The target is a transcriptional regulator of the PadR-like family. Its binding site combines an extended strand near the N-terminus with an adjacent, largely hydrophobic helical surface, and the binder is a 126-residue nanobody.

Target sequence: MTIIHPHKGIHFFRIPDTFVLWLFSKKELCGYDIIKEFENRSKGNWKPSPALIYPLLLFFTTEGLIEETSKGTRGKKFYKITQKGNKKLNERMEELKKDLLYYEDFLKEVFEVKN

Starting nanobody: QVQLVESGGGLVQAGGSLRLSCAASGLTLSTAVMAWFRRAPGKEREFVAAISSDGRNTYYADSVKGRFTISRDHAKNTVSLQMNSLRPEDTAVYYCAAIVFEDVSGSGFWDMKFYWGQGTRVTVSA

Predicted complex (target, then binder):
Amino acid sequence: MTIIHPHKGIHFFRIPDTFVLWLFSKKELCGYDIIKEFENRSKGNWKPSPALIYPLLLFFTTEGLIEETSKGTRGKKFYKITQKGNKKLNERMEELKKDLLYYEDFLKEVFEVKN
Amino acid sequence: QVQLVESGGGLVQAGGSLRLSCAASGLTLSTAVMAWFRRAPGKEREFVAAISSDGRNTYYADSVKGRFTISRDHAKNTVSLQMNSLRPEDTAVYYCAAIVFEDVSGSGFWDMKFYWGQGTRVTVSA
Repeated sequence: MTIIHPHKGIHFFRIPDTFVLWLFSKKELCGYDIIKEFENRSKGNWKPSPALIYPLLLFFTTEGLIEETSKGTRGKKFYKITQKGNKKLNERMEELKKDLLYYEDFLKEVFEVKN
Repeated sequence: QVQLVESGGGLVQAGGSLRLSCAASGLTLSTAVMAWFRRAPGKEREFVAAISSDGRNTYYADSVKGRFTISRDHAKNTVSLQMNSLRPEDTAVYYCAAIVFEDVSGSGFWDMKFYWGQGTRVTVSA
């Protein structure tokens, strides 16, 4: 978890946005559901705060990747992935696949002497 | 260099109003999600409100919904928090945050950068 320092003014955090988009491709979810999914899948080791999830949802909405559905209560907004969101998700998955194959090849080269 | 400077804090009686402002330099806020957070003495920082980069969508913490209004002025490169019907439990240091998402090709992730101001103190007396 990244430490925030107000007077430095810069905080770098990487959130698995591809995973969040993928969740929305599977079902309609609110921000609380996203937090619970991370907690469940990490077996309790990581629970992202609303401070991180809600700005991400605002960003995805502005970019047209997700859209608010008609579900719900005043305090909960539910979202589903859009067609543009699905296209972005596919692009991200291909980029991630290429990165993983590159690192796999790199690691094999570095450590093959130990066979 | 990105700098965010909050202003407008102070001492106010319960039931009163304050308007906080946040001005940026080194960053055009029209591309960022803007948010306000607060930290009361002895407590963790908590989310207060956020507004989308295009200004069309907002989120509010339940504790402030209906009393606080976040807004942005793209021409002045500022974001504001209008705080009405203030209560002693609203006493805190309020922080402005700019949240920038960068699409870094080949990373598989958006880079999410938080830029924080130094905070402005709000004290609400009974």

Residues are numbered sequentially along each chain, without an antibody numbering scheme. At the start, the binder's CDR3 runs along target residues I10 to I15, while CDR1, CDR2 and the beginning of CDR3 meet the helix bearing the target's P55, L58 and F59. All structures and binding outcomes here are computed, and none has been measured. Each step makes one or two swaps in the parent, the best binder so far.

## Step 1: F109V+M112Y

In CDR3, F109 lies against the target's R14, I15 and P16, while M112 pairs its backbone with target F13 and touches L52 and P55. Against the target, F109V+M112Y makes for a worse predicted binder, and the parent stands. No reliable pose emerges. Tyrosine may crowd the space that methionine fills, or valine may cover too little of the strand.

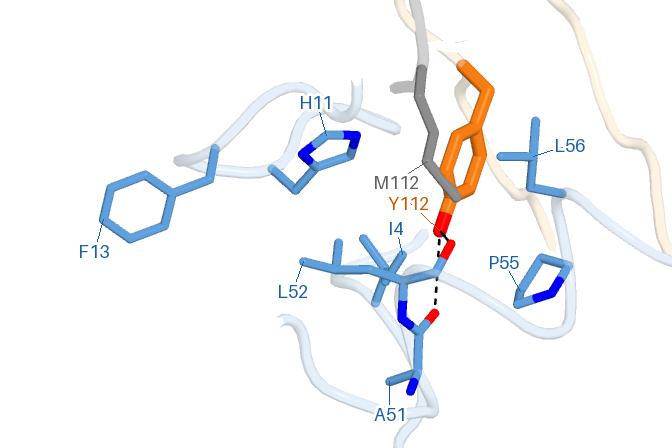
M112Y is shown near target F13, L52 and P55, with the old side chain gray, the new one orange and target residues blue. Only one of the repeated predictions is pictured each time, with dashes for its possible hydrogen bonds; the text counts only contacts that most of the models share.

## Step 2: T58Q+W110N

T58 in CDR2 makes a backbone hydrogen bond to target K77. W110 in CDR3 makes one to target D17 and rests against D17, F59, K88 and R92. In silico, T58Q+W110N should leave affinity about the same, so neither swap is kept. Q58 has no lasting contact, but N110 hydrogen-bonds to target D17 and pairs backbones with I15, and binder V104 reaches target R14. These gains may offset the lost tryptophan surface.

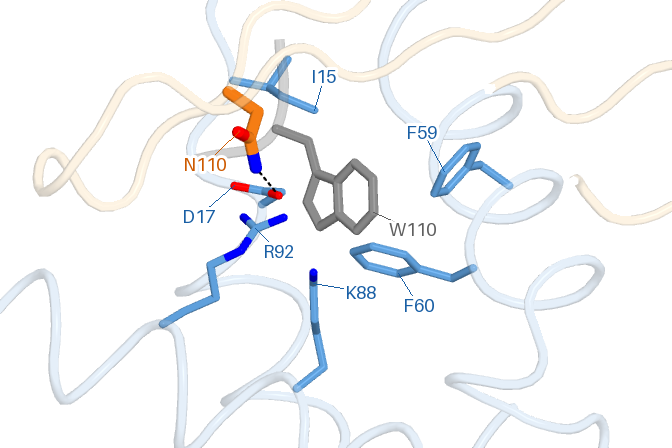
W110N is shown with target I15, D17, F59, K88 and R92.

## Step 3: Y59D+F114Y

Y59 in CDR2 touches the target's L58, K77 and Y79, hydrogen-bonding to the last. F114 in CDR3 pairs backbones with target H11 and contacts L52. Checked in silico, Y59D+F114Y looks like a wash, and the parent is retained. D59 meets target Y54, and Y114 sits against target A51, bonding to its backbone. Binder G108 trades target T18 for R92, while binder F109 leaves target P16. The interface seems to rearrange without net benefit.

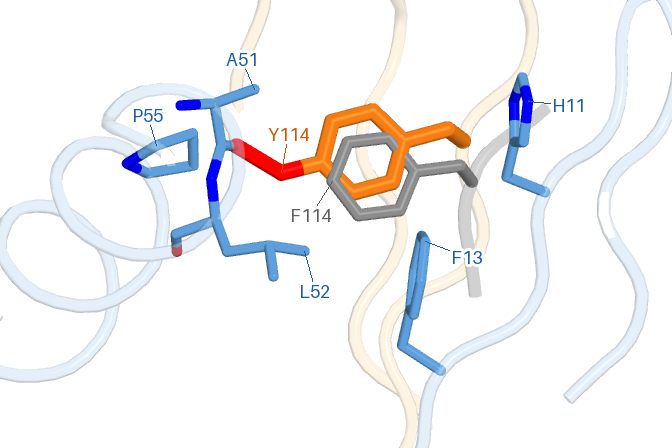
F114Y is shown with target H11, F13, A51 and L52.

## Step 4: N57H+F101I

N57 in CDR2 only grazes the target's L58 and T61, whereas F101 in CDR3 covers its P55, L56 and F59. With N57H+F101I in place, the binder is expected to hold the target much as before, and the pair is set aside. In a shifted pose, H57 meets target T61, I101 retains target L56 and F59, and binder V33 loses target F59. Isoleucine may be hydrophobic enough to do much of the ring's work.

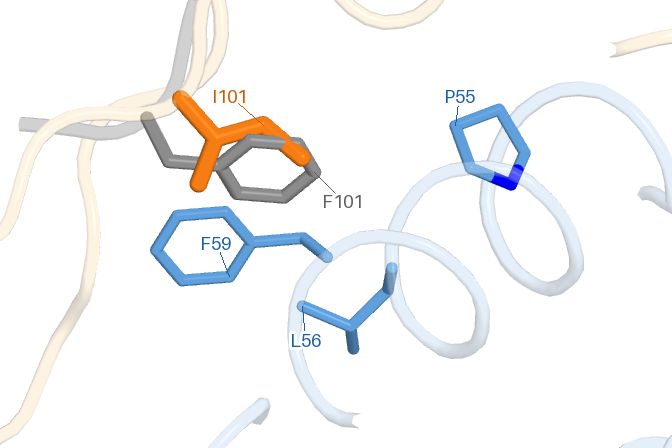
F101I is shown with target P55, L56 and F59.

## Step 5: I99W

I99, early in CDR3, rests on the target's P55. The I99W variant loses predicted affinity and is dropped. It cannot be placed on the target with confidence, but this lone swap suggests that an indole is too bulky so close to the helix.

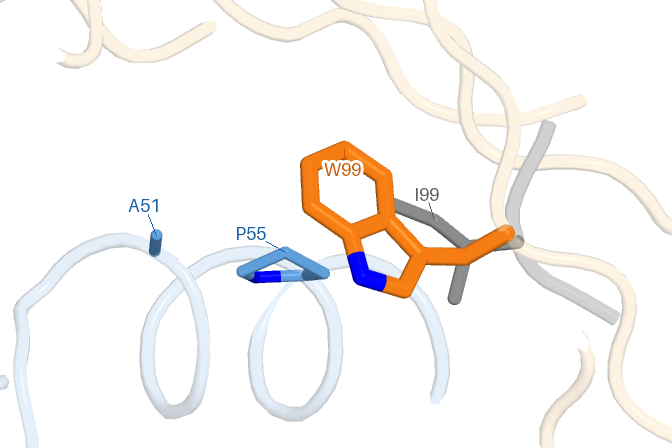
I99W is shown with target A51 and P55.

## Step 6: F109Y+W110L

These CDR3 neighbours lie at the strand's end, F109 against target R14, I15 and P16, and W110 against target D17, F59, K88 and R92. F109Y+W110L makes for a better predicted binder and becomes the parent. Y109 keeps the same partners, while L110 retains target D17 and F59 and pairs backbones with I15. Binder F114 gains target F13, and framework W116 hydrogen-bonds to target H11. Leucine may allow the backbone pairing seen with asparagine while preserving hydrophobic contact, although neither swap is tested alone.

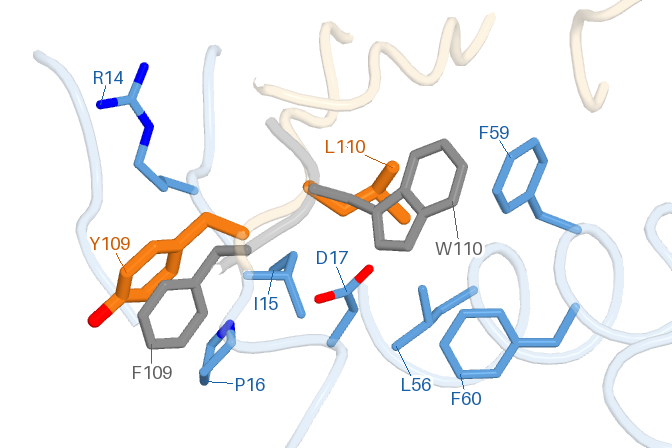
F109Y+W110L is shown with target R14, I15, P16, D17 and F59.

## Step 7: L110I+D111L

L110 touches target D17 and F59, and its CDR3 neighbour D111 contacts target F12 and forms a salt bridge with R14. In silico, L110I+D111L should raise affinity, and both swaps are carried forward. I110 keeps leucine's contacts, and L111 stays on target F12 without the salt bridge. The binder's backbone gains hydrogen bonds from G106 to target E95 and from G108 to target D17 and T18. A nonpolar partner for target F12 and a better-seated loop could both contribute.

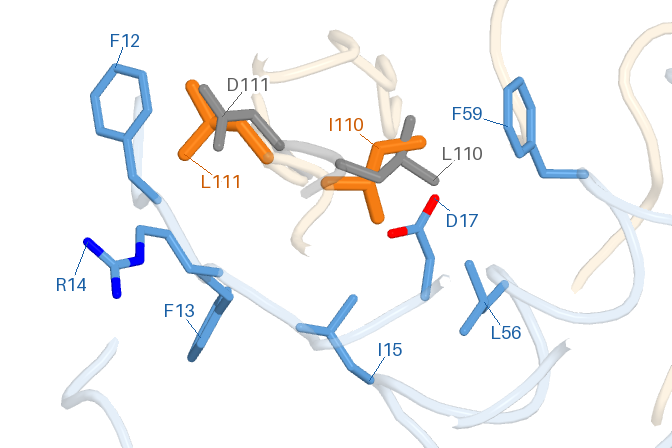
L110I+D111L is shown with target F12, R14, I15, D17 and F59.

## Step 8: V104I

V104 in CDR3 just brushes the target's R92. The V104I variant roughly keeps its predicted affinity and is not retained. I104 reaches target R14, but binder G106 loses its bond to target E95, so the changes may cancel.

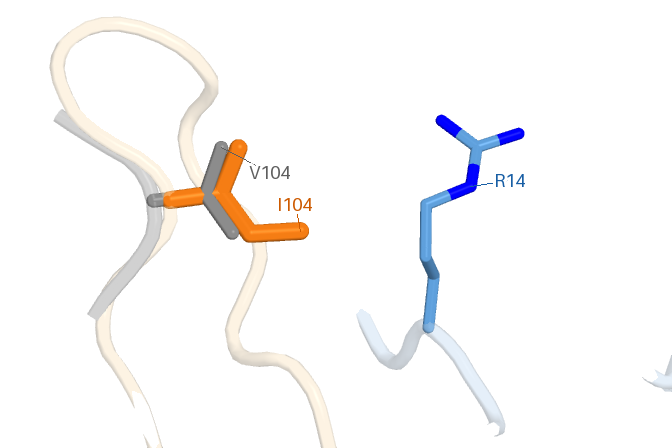
V104I is shown with target R14.

## Step 9: F101T+K113H

Within CDR3, F101 covers target P55, L56 and F59, and K113 lies against target F12. Once F101T+K113H is introduced, the binder is predicted to bind far more loosely, and the parent stands. H113 still meets target F12, but T101 reaches only target F59. The pose shifts: binder V33 slides from target P55 and L58 to F59, T62 and E63, and framework F37 leaves target A51. Threonine may be too small and polar to anchor the helix, though histidine could share the blame.

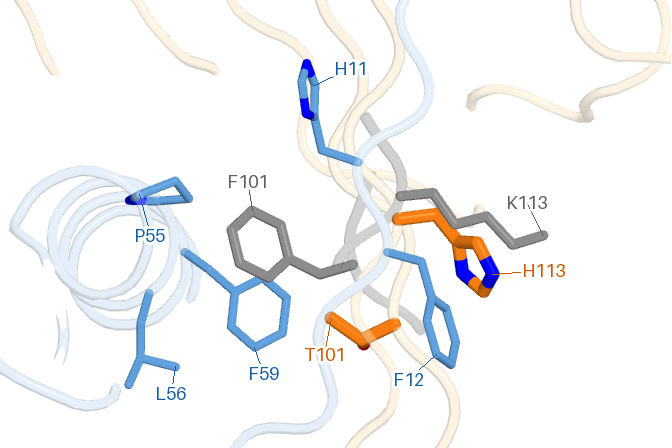
F101T+K113H is shown with target F12, P55, L56 and F59.

## Step 10: S107E+F114L

S107 in CDR3 skims the target's R92 and L96, while F114 pairs backbones with target H11 and nestles against F13 and L52. Checked in silico, S107E+F114L looks like a large downgrade and is discarded. With no dependable pose, the cause is uncertain. Leucine may fill the ring's space poorly, or glutamate may disturb the loop.

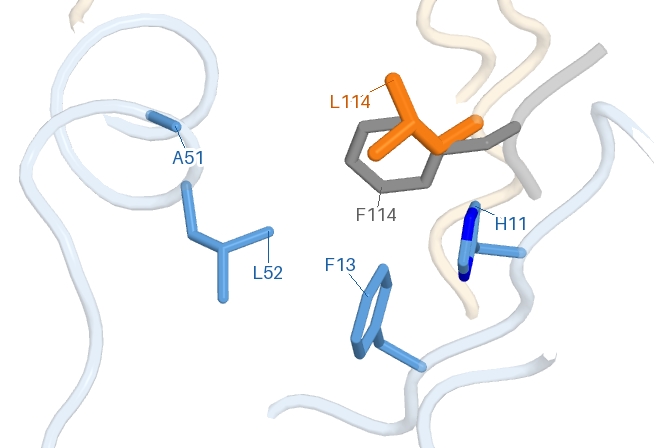
F114L is shown with target H11, F13, A51 and L52.

## Step 11: F101Y+F114H

Both CDR3 phenylalanines face hydrophobic surfaces, F101 at target P55, L56 and F59, and F114 at target F13 and L52. Against the target, F101Y+F114H makes for a much worse predicted binder, so the parent remains. No trustworthy pose shows the new contacts. Burying polar groups may be costly, although tyrosine at binder position 114 is tolerated in step 3, and the two swaps cannot be separated.

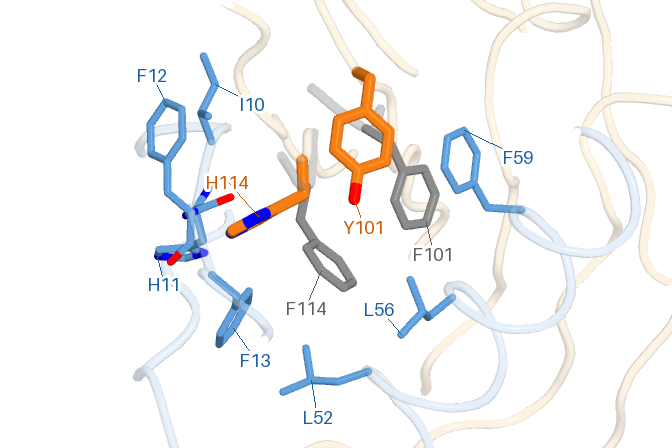
F101Y+F114H is laid onto the parent's pose, near target H11, F13, L52, L56 and F59.

## Step 12: K113I

K113 in CDR3 lies alongside the target's F12. In silico, K113I should not appreciably alter affinity, and lysine stays. I113 keeps the same partner, while binder I110 gains a backbone hydrogen bond to target D17 and binder Y59 loses target L58. The contact probably relies on lysine's aliphatic stem more than its charge.

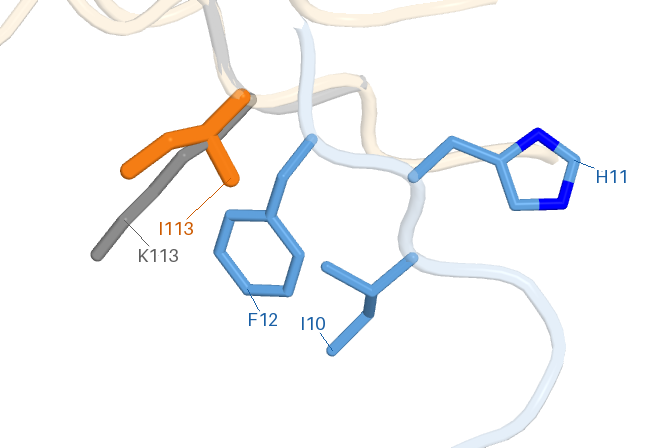
K113I is shown with target I10, H11 and F12.

## Step 13: G106D

G106 in CDR3 hydrogen-bonds through its backbone to the target's E95. The G106D variant has about the same computed affinity and is not taken forward. D106 finds no stable partner, which suggests that the lost bond contributes little.

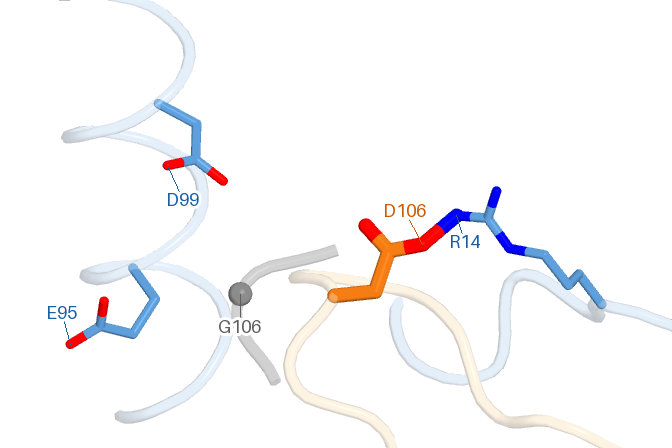
G106D is shown with target R14, E95 and D99.

## Step 14: V33A+I99V

V33 in CDR1 touches target P55 and L58, and I99 in CDR3 also meets that proline. With V33A+I99V in place, the binder is expected to bind much more loosely, and both swaps are dropped. The pose is too uncertain to interpret, but trimming both side chains plausibly leaves a gap over target P55.

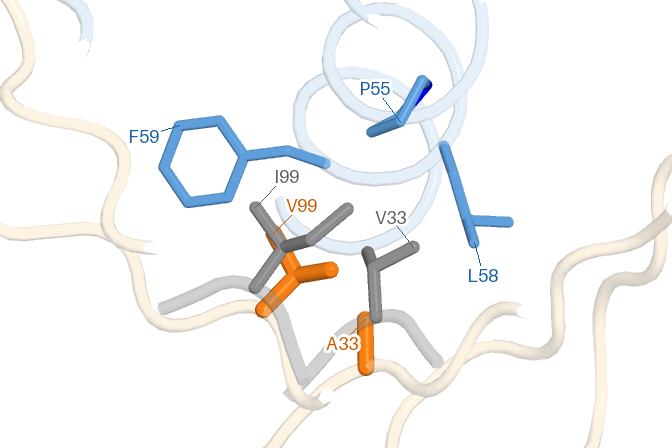
V33A+I99V is shown with target P55, L58 and F59.

## Step 15: Y59W

In the parent, Y59 of CDR2 contacts the target's Y54, L57, L58 and Y79, with a hydrogen bond to Y79. Checked in silico, Y59W looks like an upgrade and becomes the parent. W59 touches only target Y54, and framework F47 moves from that residue to target P50 and P55. Binder S52 loses target L58, and binder G106 loses target E95. Since aspartate also reaches target Y54 without benefit in step 3, the gain may reflect the broad indole face or the reseating of binder F47.

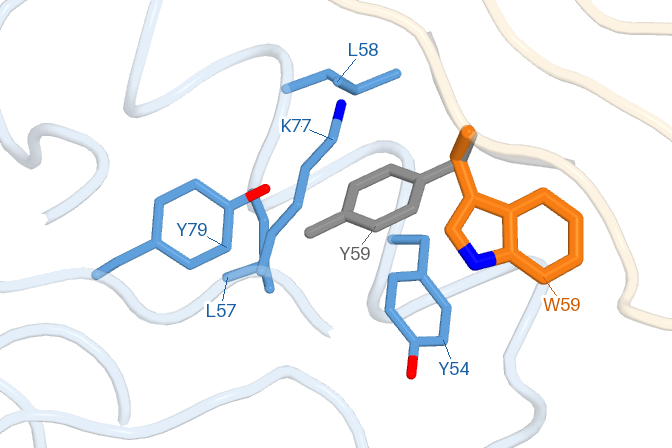
Y59W is shown with target Y54, L57, L58 and Y79.

## Step 16: D54N+W59Y

In CDR2, D54 rests against target T62 and W59 against target Y54. D54N+W59Y makes for a worse predicted binder, and the parent is kept. N54 scarcely reaches target T62. Y59 recovers its wider contacts and its bond to target Y79, and binder S52 regains target L58, but framework F47 loses target P50 and P55. Undoing the previous swap could explain the decline, though D54N may add to it.

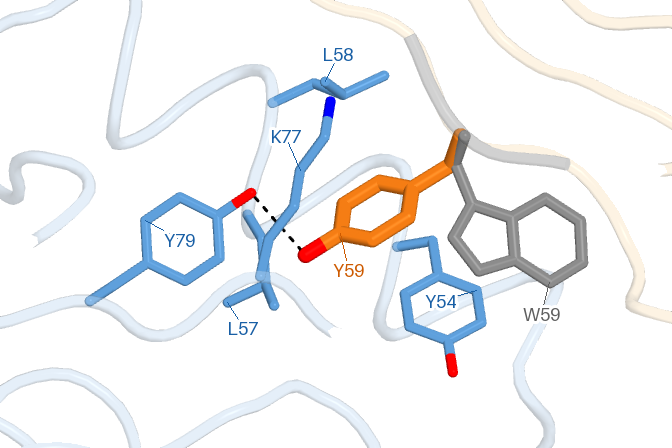
W59Y is shown with target Y54, L57, L58, K77 and Y79.

## The resulting design

The best design is that of step 15, which carries Y59W+F109Y+W110I+D111L relative to the start. It is predicted to bind far better than the starting nanobody, and its interface is modelled with confidence.

Final sequence: QVQLVESGGGLVQAGGSLRLSCAASGLTLSTAVMAWFRRAPGKEREFVAAISSDGRNTWYADSVKGRFTISRDHAKNTVSLQMNSLRPEDTAVYYCAAIVFEDVSGSGYILMKFYWGQGTRVTVSA

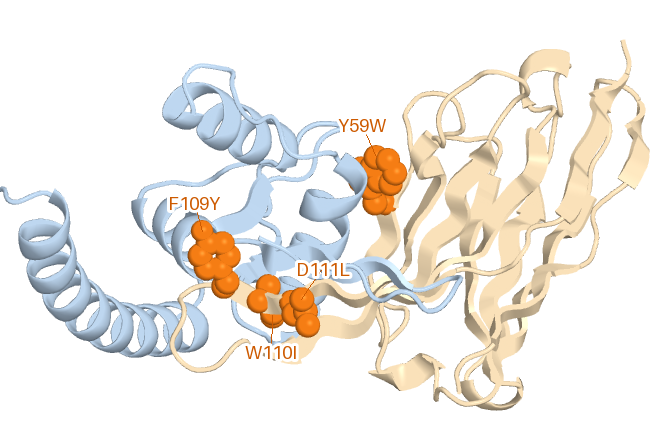
The final complex is shown with the target pale blue, the binder pale orange and the side chains that differ from the start as orange spheres.

The predictions favor a binder whose backbone pairs with the target's strand and its flanks, through binder G108, I110, M112, F114 and W116. Along this stretch they favor an aromatic residue at 109, branched hydrophobic residues at 110 and 111, and retention of methionine at 112 and a six-membered aromatic ring at 114, although these preferences come from paired swaps. Binder positions 104, 106 and 113 tolerate the single swaps tried.

On the helical surface, they favor a close hydrophobic fit around target P55 from binder V33, F47, I99 and F101, with the binder's W59 against target Y54. The changes to avoid appear to be a bulky ring at binder position 99, trimming 33 and 99 together, and, less certainly, polar groups at 101. Overall, backbone pairing and well-fitted nonpolar side chains seem to matter more for predicted affinity than preserving every salt bridge or side-chain hydrogen bond.